# Mutating a minibinder against a Streptomyces protein phosphatase 2C domain

The target was a protein phosphatase 2C domain-containing protein from an unclassified Streptomyces.

Target sequence: MRTHATAQLIGDRSHQCDATATYTHNGVRAYVLADGIGSSDAIRDWTRTAVRRLARAAARLGDAEAGLRAVYNRYAAEPDRQDPFNRLPTACAVVAVHAPGKPLTIAWCGDARAYVLTASGTLLRLTEDHNLRRVFPPHGNRNRVTSWLGSELTDEQVEKEVGHPAIETAIRHPVRERLLLASDGAYEPLEDNGCRLSAYLTGTPTEAALDFTESAIAFAGGYADNATVLVADLPNA

Starting binder: MDITKEEALEKMKEIIENADEYTPEEAKKELFKYHPFFVFTFDEKDELLKRADDLKLKRLIQRVFNMVLFKDGDPNDNQ

The predicted pose of the binder on its target:
């Protein structure tokens, strides 16, 4: 039986610039989703590489924050990113790390989200979006993100301007729960239409991932974004 | 914020034209007061950049624009 699954639907975009990855190192598993900002071959390919780097780093370091920080800092140090007039690939990213008997750790930059579906059926959001909707509620533009993978800025620099650090983290003590990672193209159409996200998280991880993304595209109407989820049953993976 | 985009652009131009009255950090903070609330076109951003008289100030202004990224949209919706 599979303990995790990804579903990705391109929507009405020219490219699939969302990506997911998992990696296991000595019983520690990382789950990663990134939403590449843009729609091109370059963004797609970069984002696929970035999620693999994140998954390896996070699993090997045993912690979502440590993994995301390492990859974030490596991109931030690239010489070409130091020139504000250069346009280089970027993405919103969310990282989860879990091992049996250990807490679930989450780290993110951007508006890709992590949730857990508890045994009682409650869906808990573990992340808080890095966008202007959060910074200037309630009317701020949710499509303008305030942190992302590929930024050259430190936590201090970001926090000074927008009130949150570049990378934020969460920790949840282990219980038998279902992890959801979702891009905005997956969660926004459902939320905008008043749907309960938990209604789309039943069945096997594969069935849930397909139901969630297919429903998101159906509710999006015109101009559907890439819709991507990763669903994982913790902790016996 | 209760001002129009045109009023915000004029305030930003004024800050840029008087940049020597600010530290770089103060200028960045003053400019960022207006930038998040409006979607500026490419031409509007270019007009602000033209007001800067040196490359260091132009880079500061571009870094203010880069404090937020616009996720996928119409190619004509310049950030």

All structures and binding outcomes here were computed, and none was checked by experiment.

## 1. F38->V

Predicted binding strength for the F38->V variant was far lower than for the running best, the starting binder. Binder F38, in the loop after helix 2, had made a backbone hydrogen bond to target R144, and with valine the binder could not be placed reliably. A β-branched side chain may have disfavored the loop shape needed for that bond.

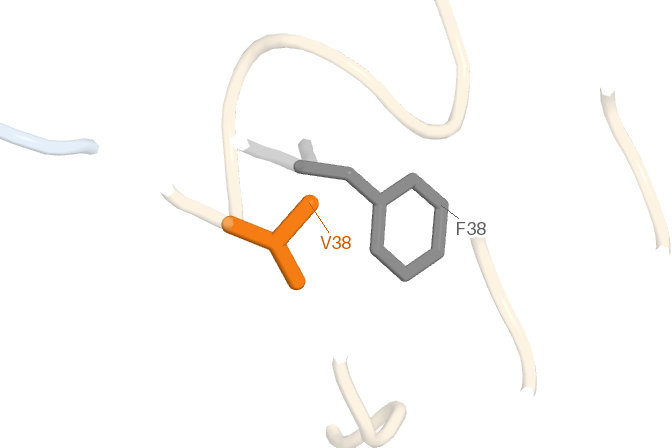
F38->V, with the old side chain gray and the new one orange; target residues, blue in close-ups, are too distant to appear here. In every panel, a dashed line is a polar contact in that particular model; the description keeps to bonds found in a majority of the models.

## 2. L69->Y

L69->Y in the binder produced looser predicted binding than the running best. In the loop after helix 4, L69 had rested against target T90 and W148 while its backbone hydrogen-bonded to that of target V145. The variant had no dependable binding mode, perhaps because the site accommodated a rigid ring poorly.

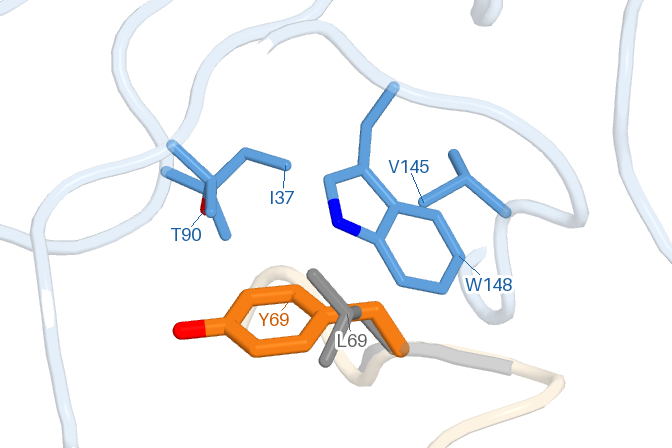
L69->Y beside target I37, T90, V145 and W148.

## 3. K28->P, Q62->R, V68->P and L69->M

With K28->P, Q62->R, V68->P and L69->M in place, predicted binding fell sharply. Binder K28 had only grazed target E161, but Q62 had lain against target P84 and F85, and V68 against target L132 and R144, next to the L69 site.

No convincing complex emerged. Proline lacks an amide hydrogen and restricts the backbone, so it could have disrupted helix 2 at position 28 or the loop at 68, although no single mutation could be blamed.

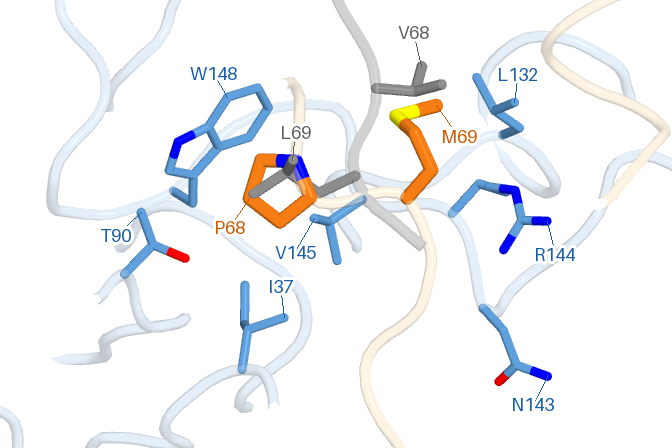
L69->M and V68->P among target T90, L132, R144, V145 and W148.

## 4. L69->F

The L69->F variant was predicted to bind more weakly than the running best, still the starting binder. Phenylalanine kept the backbone bond to target V145 and the contact with W148, but lost leucine's contact with T90. Nearby, binder K71 gained target C92, and binder D72 stopped leaning on target G38. Together with the tyrosine result, this suggested that aromatic rings fitted position 69 badly.

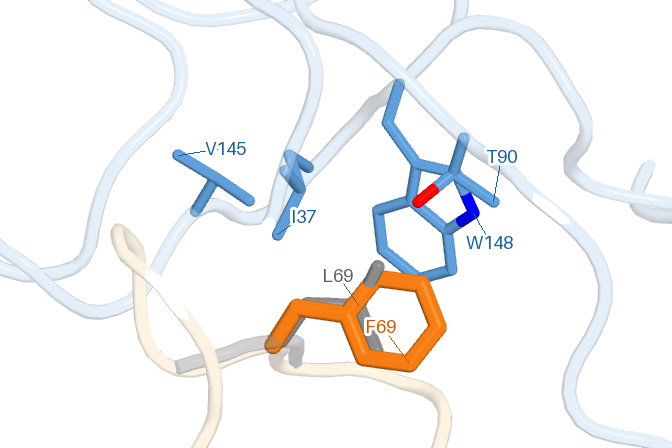
L69->F with target I37, T90, V145 and W148.

## 5. F37->L

Compared with the running best, F37->L produced tighter computed binding, and it was carried forward. At the end of binder helix 2, F37 had touched target F136, whereas leucine found no lasting partner. Binder K71 and D72 changed just as in the weaker L69->F variant, so the contacts did not explain the gain.

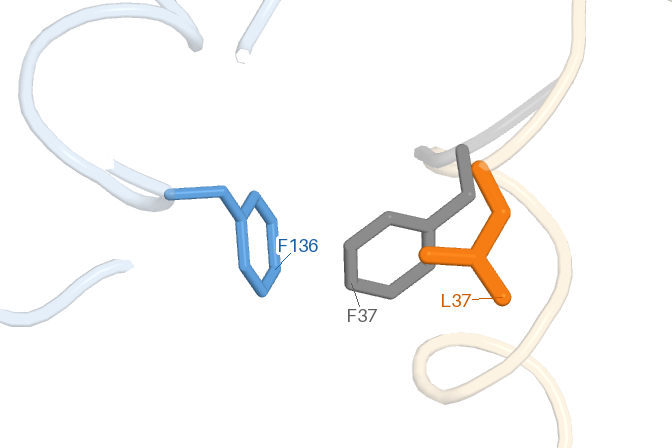
F37->L next to target F136.

## 6. P36->V and L69->K

With P36->V and L69->K added, predicted binding rose, and both joined the running best. Binder V36 retained proline's contacts with target L132 and F136. Binder K69, like leucine, lay against target T90 and W148 and kept the backbone bond to V145.

Lysine's flexible methylene chain can substitute for an aliphatic side chain, while valine restores a backbone amide hydrogen in helix 2. Either might have helped, but neither was tested alone.

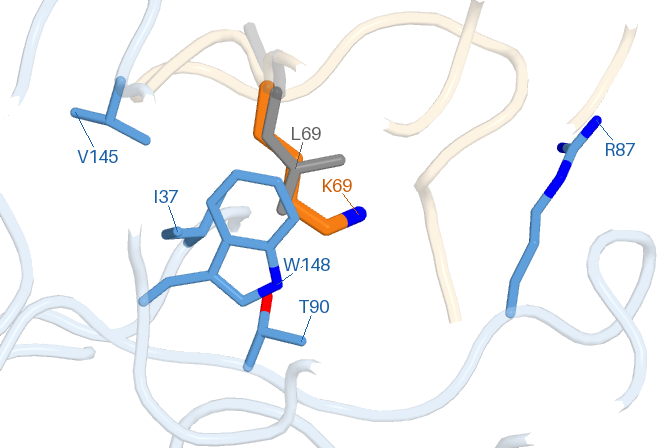
L69->K amid target I37, R87, T90, V145 and W148.

## 7. H35->D, M67->E, K71->A and N78->E

Modelled binding for the variant carrying H35->D, M67->E, K71->A and N78->E was far weaker than for the running best. Binder K71 had formed salt bridges with target D111 and D184 and a backbone bond with N143. Binder H35 had hydrogen-bonded to target R144, M67 had touched target E161, and N78 had just brushed target R87.

The variant could not be positioned with confidence. Removing lysine from an acidic site and setting a carboxylate beside target E161 were both plausible costs, but their effects could not be separated from the rest.

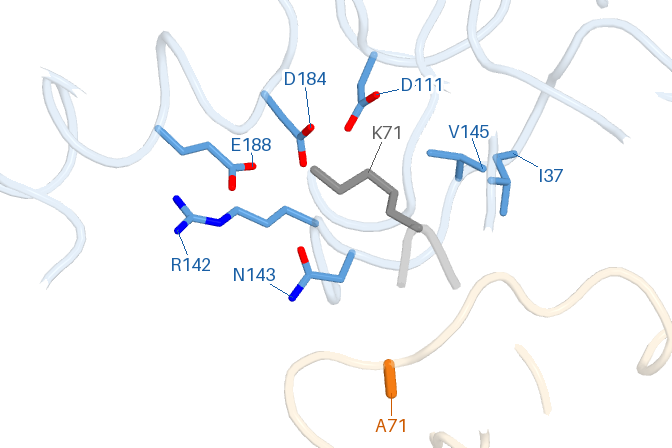
K71->A, with the variant laid onto the earlier design's pose, near target D111, N143, V145 and D184.

## 8. M67->L

M67->L produced predicted binding about equivalent to that of the running best and was not retained. In binder helix 4, leucine met target E161 as methionine had, suggesting that either medium-sized nonpolar side chain could fill the space.

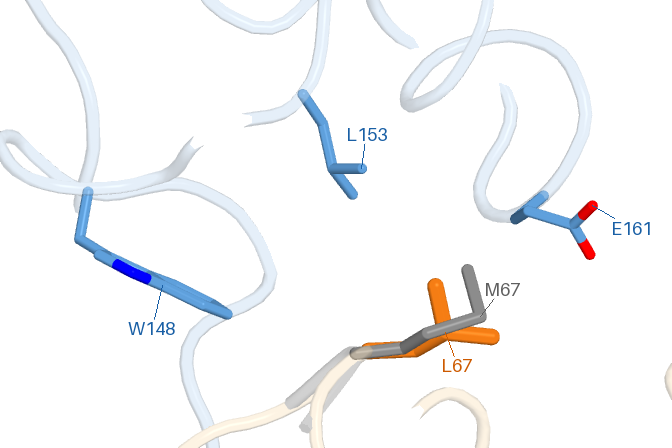
M67->L facing target W148, L153 and E161.

## 9. E25->R and F38->L

With E25->R and F38->L in place, computed binding dropped steeply. E25, in binder helix 2, had formed a salt bridge with target K160, although it also lay near E161. Arginine still touched K160 but brought like charges together. Binder L38 kept the backbone bond to target R144, and binder R63 gained a salt bridge to target E152. The charge reversal was a likely cost, though losing the ring at 38 may also have mattered, given the valine result.

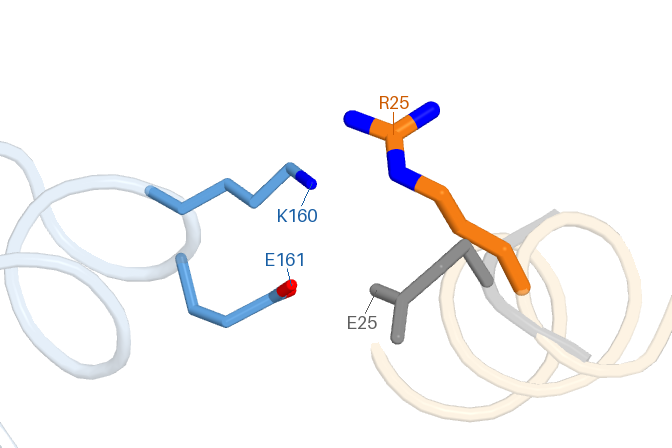
E25->R opposite target K160 and E161.

## 10. F38->H, D53->K, M67->L and F70->Y

Predicted binding strength with F38->H, D53->K, M67->L and F70->Y was higher than for the running best, and all four were carried forward. Binder Y70 kept phenylalanine's contact with target R144 and also reached N143. Binder H38 preserved the backbone bond to target R144, L67 stayed against target E161, and loop position 53 had no persistent partner before or after.

The more polar rings may have suited this polar stretch of the target. Credit could not be assigned, although M67->L alone had made little difference.

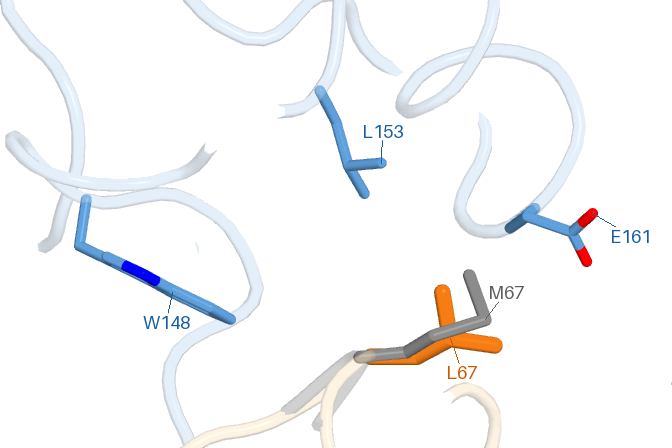
M67->L alongside target W148, L153 and E161.

## 11. R63->K

R63->K gave much the same modelled binding as the running best, so arginine stayed. Both side chains rested on target P84 from binder helix 4, and a new contact between binder F42 and target R87 brought no evident benefit. Either long, basic residue seemed adequate.

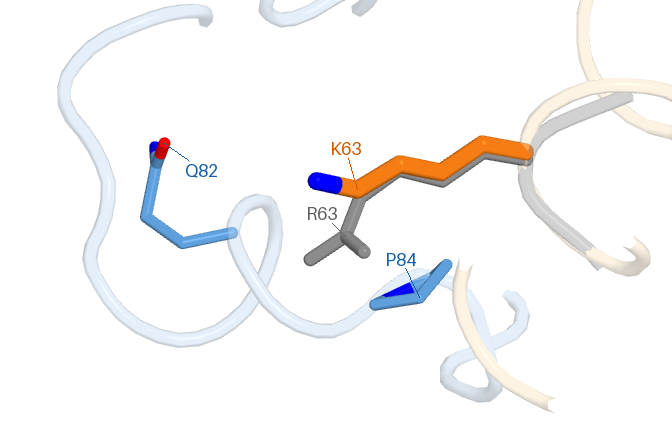
R63->K near target Q82 and P84.

## 12. A27->Q, H38->F, D43->S and Y70->D

With A27->Q, H38->F, D43->S and Y70->D, predicted binding fell far below the running best. Binder D70 exchanged tyrosine's packing against target N143 and R144 for a salt bridge to R144. Binder F38 only skimmed that arginine, losing the backbone bond, while positions 27 and 43 remained without stable target contacts. Binder R63 gained a hydrogen bond to the backbone of target Q82 and a salt bridge to E152.

Phenylalanine at 38 had supported the backbone bond earlier, so losing the ring at 70 may have unsettled this region, though that mutation was not isolated.

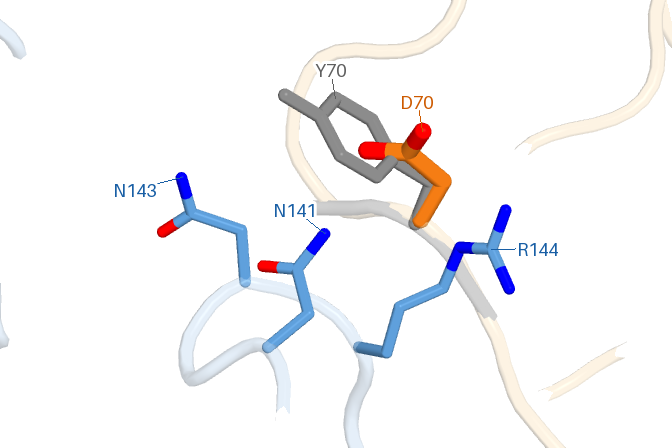
Y70->D with target N141, N143 and R144.

## 13. N76->D

Computed binding for the N76->D variant seemed level with the running best, which was kept. Neither residue at this binder loop position engaged the target consistently, so the added charge probably had little to act on.

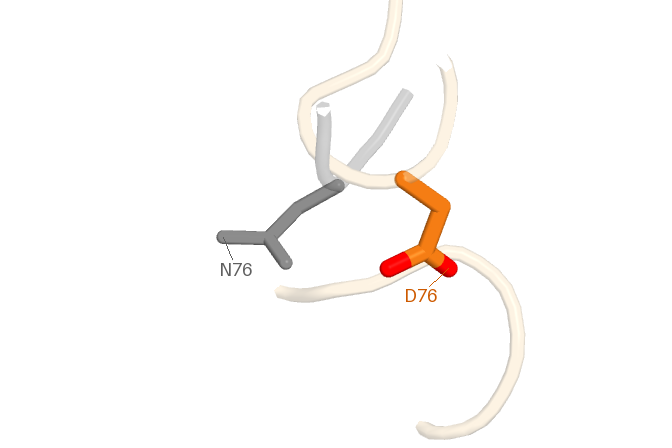
N76->D, with no target residue near enough to draw.

## 14. R59->L

R59->L produced predicted binding comparable to the running best and was not adopted. In binder helix 4, arginine had formed a salt bridge with target D83 and touched P84. Leucine gave up the bridge but lay against both P84 and F85, so nonpolar contact may have offset the lost charge pair.

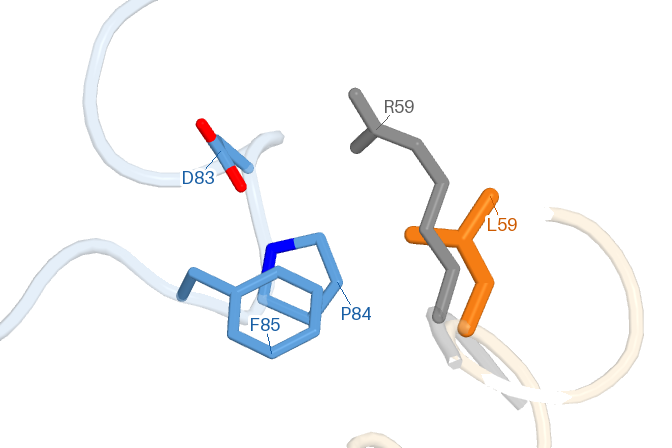
R59->L beside target D83, P84 and F85.

## 15. D77->Q

With D77->Q in place, expected binding stayed about level, and the running best was unchanged. Neither side chain held a target contact from this spot near the binder's C-terminus, consistent with its charge mattering little.

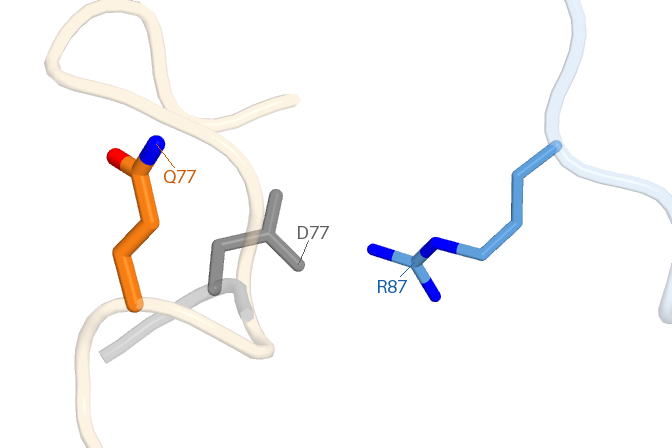
D77->Q with target R87.

## The best design and what the target favors

The best design came from variant 10 and was predicted to bind far more strongly than the start, with a confidently modelled interface. It carried P36->V, F37->L, F38->H, D53->K, M67->L, L69->K and F70->Y.

Final binder: MDITKEEALEKMKEIIENADEYTPEEAKKELFKYHVLHVFTFDEKDELLKRAKDLKLKRLIQRVFNLVKYKDGDPNDNQ

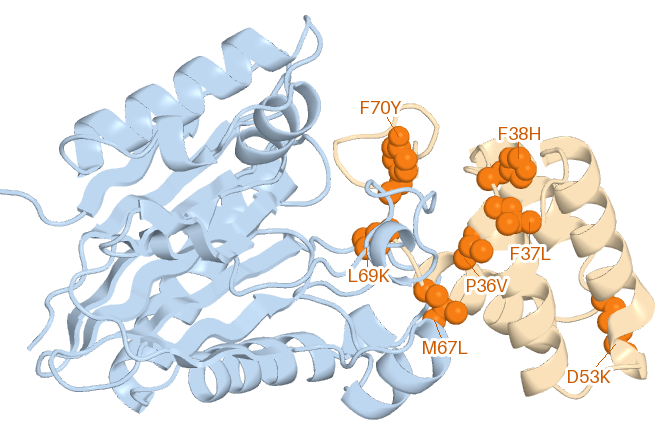
The whole final complex, with the target pale blue, the binder pale orange and side chains that differ from the start as orange spheres.

The predictions favored a binder whose loop at 68–72 paired its backbone with target N143 and V145. The preferred loop had valine at 68, a flexible, nonaromatic side chain at 69 against target I37, T90 and W148, and an aromatic ring at 70 against target N143 and R144. Binder K71 met the acidic target residues D35, D111 and D184, while binder D72 paired with target R13.

Around helix 2, the favored design held target R144 through hydrogen bonds from binder H35, V36 and H38, preferred leucine to phenylalanine at 37, and matched binder E25 and K28 to target K160 and E161. Binder L49 and helix 4 covered target P84 and F85, and that helix tolerated the single swaps at 59, 63 and 67.

Single mutations argued against valine at 38 and aromatic rings at 69. Less certainly, because they came in combinations, the predictions disfavored prolines at 28 and 68, a positive charge at 25, acidic residues at 35, 67 and 70, and removal of the lysine at 71.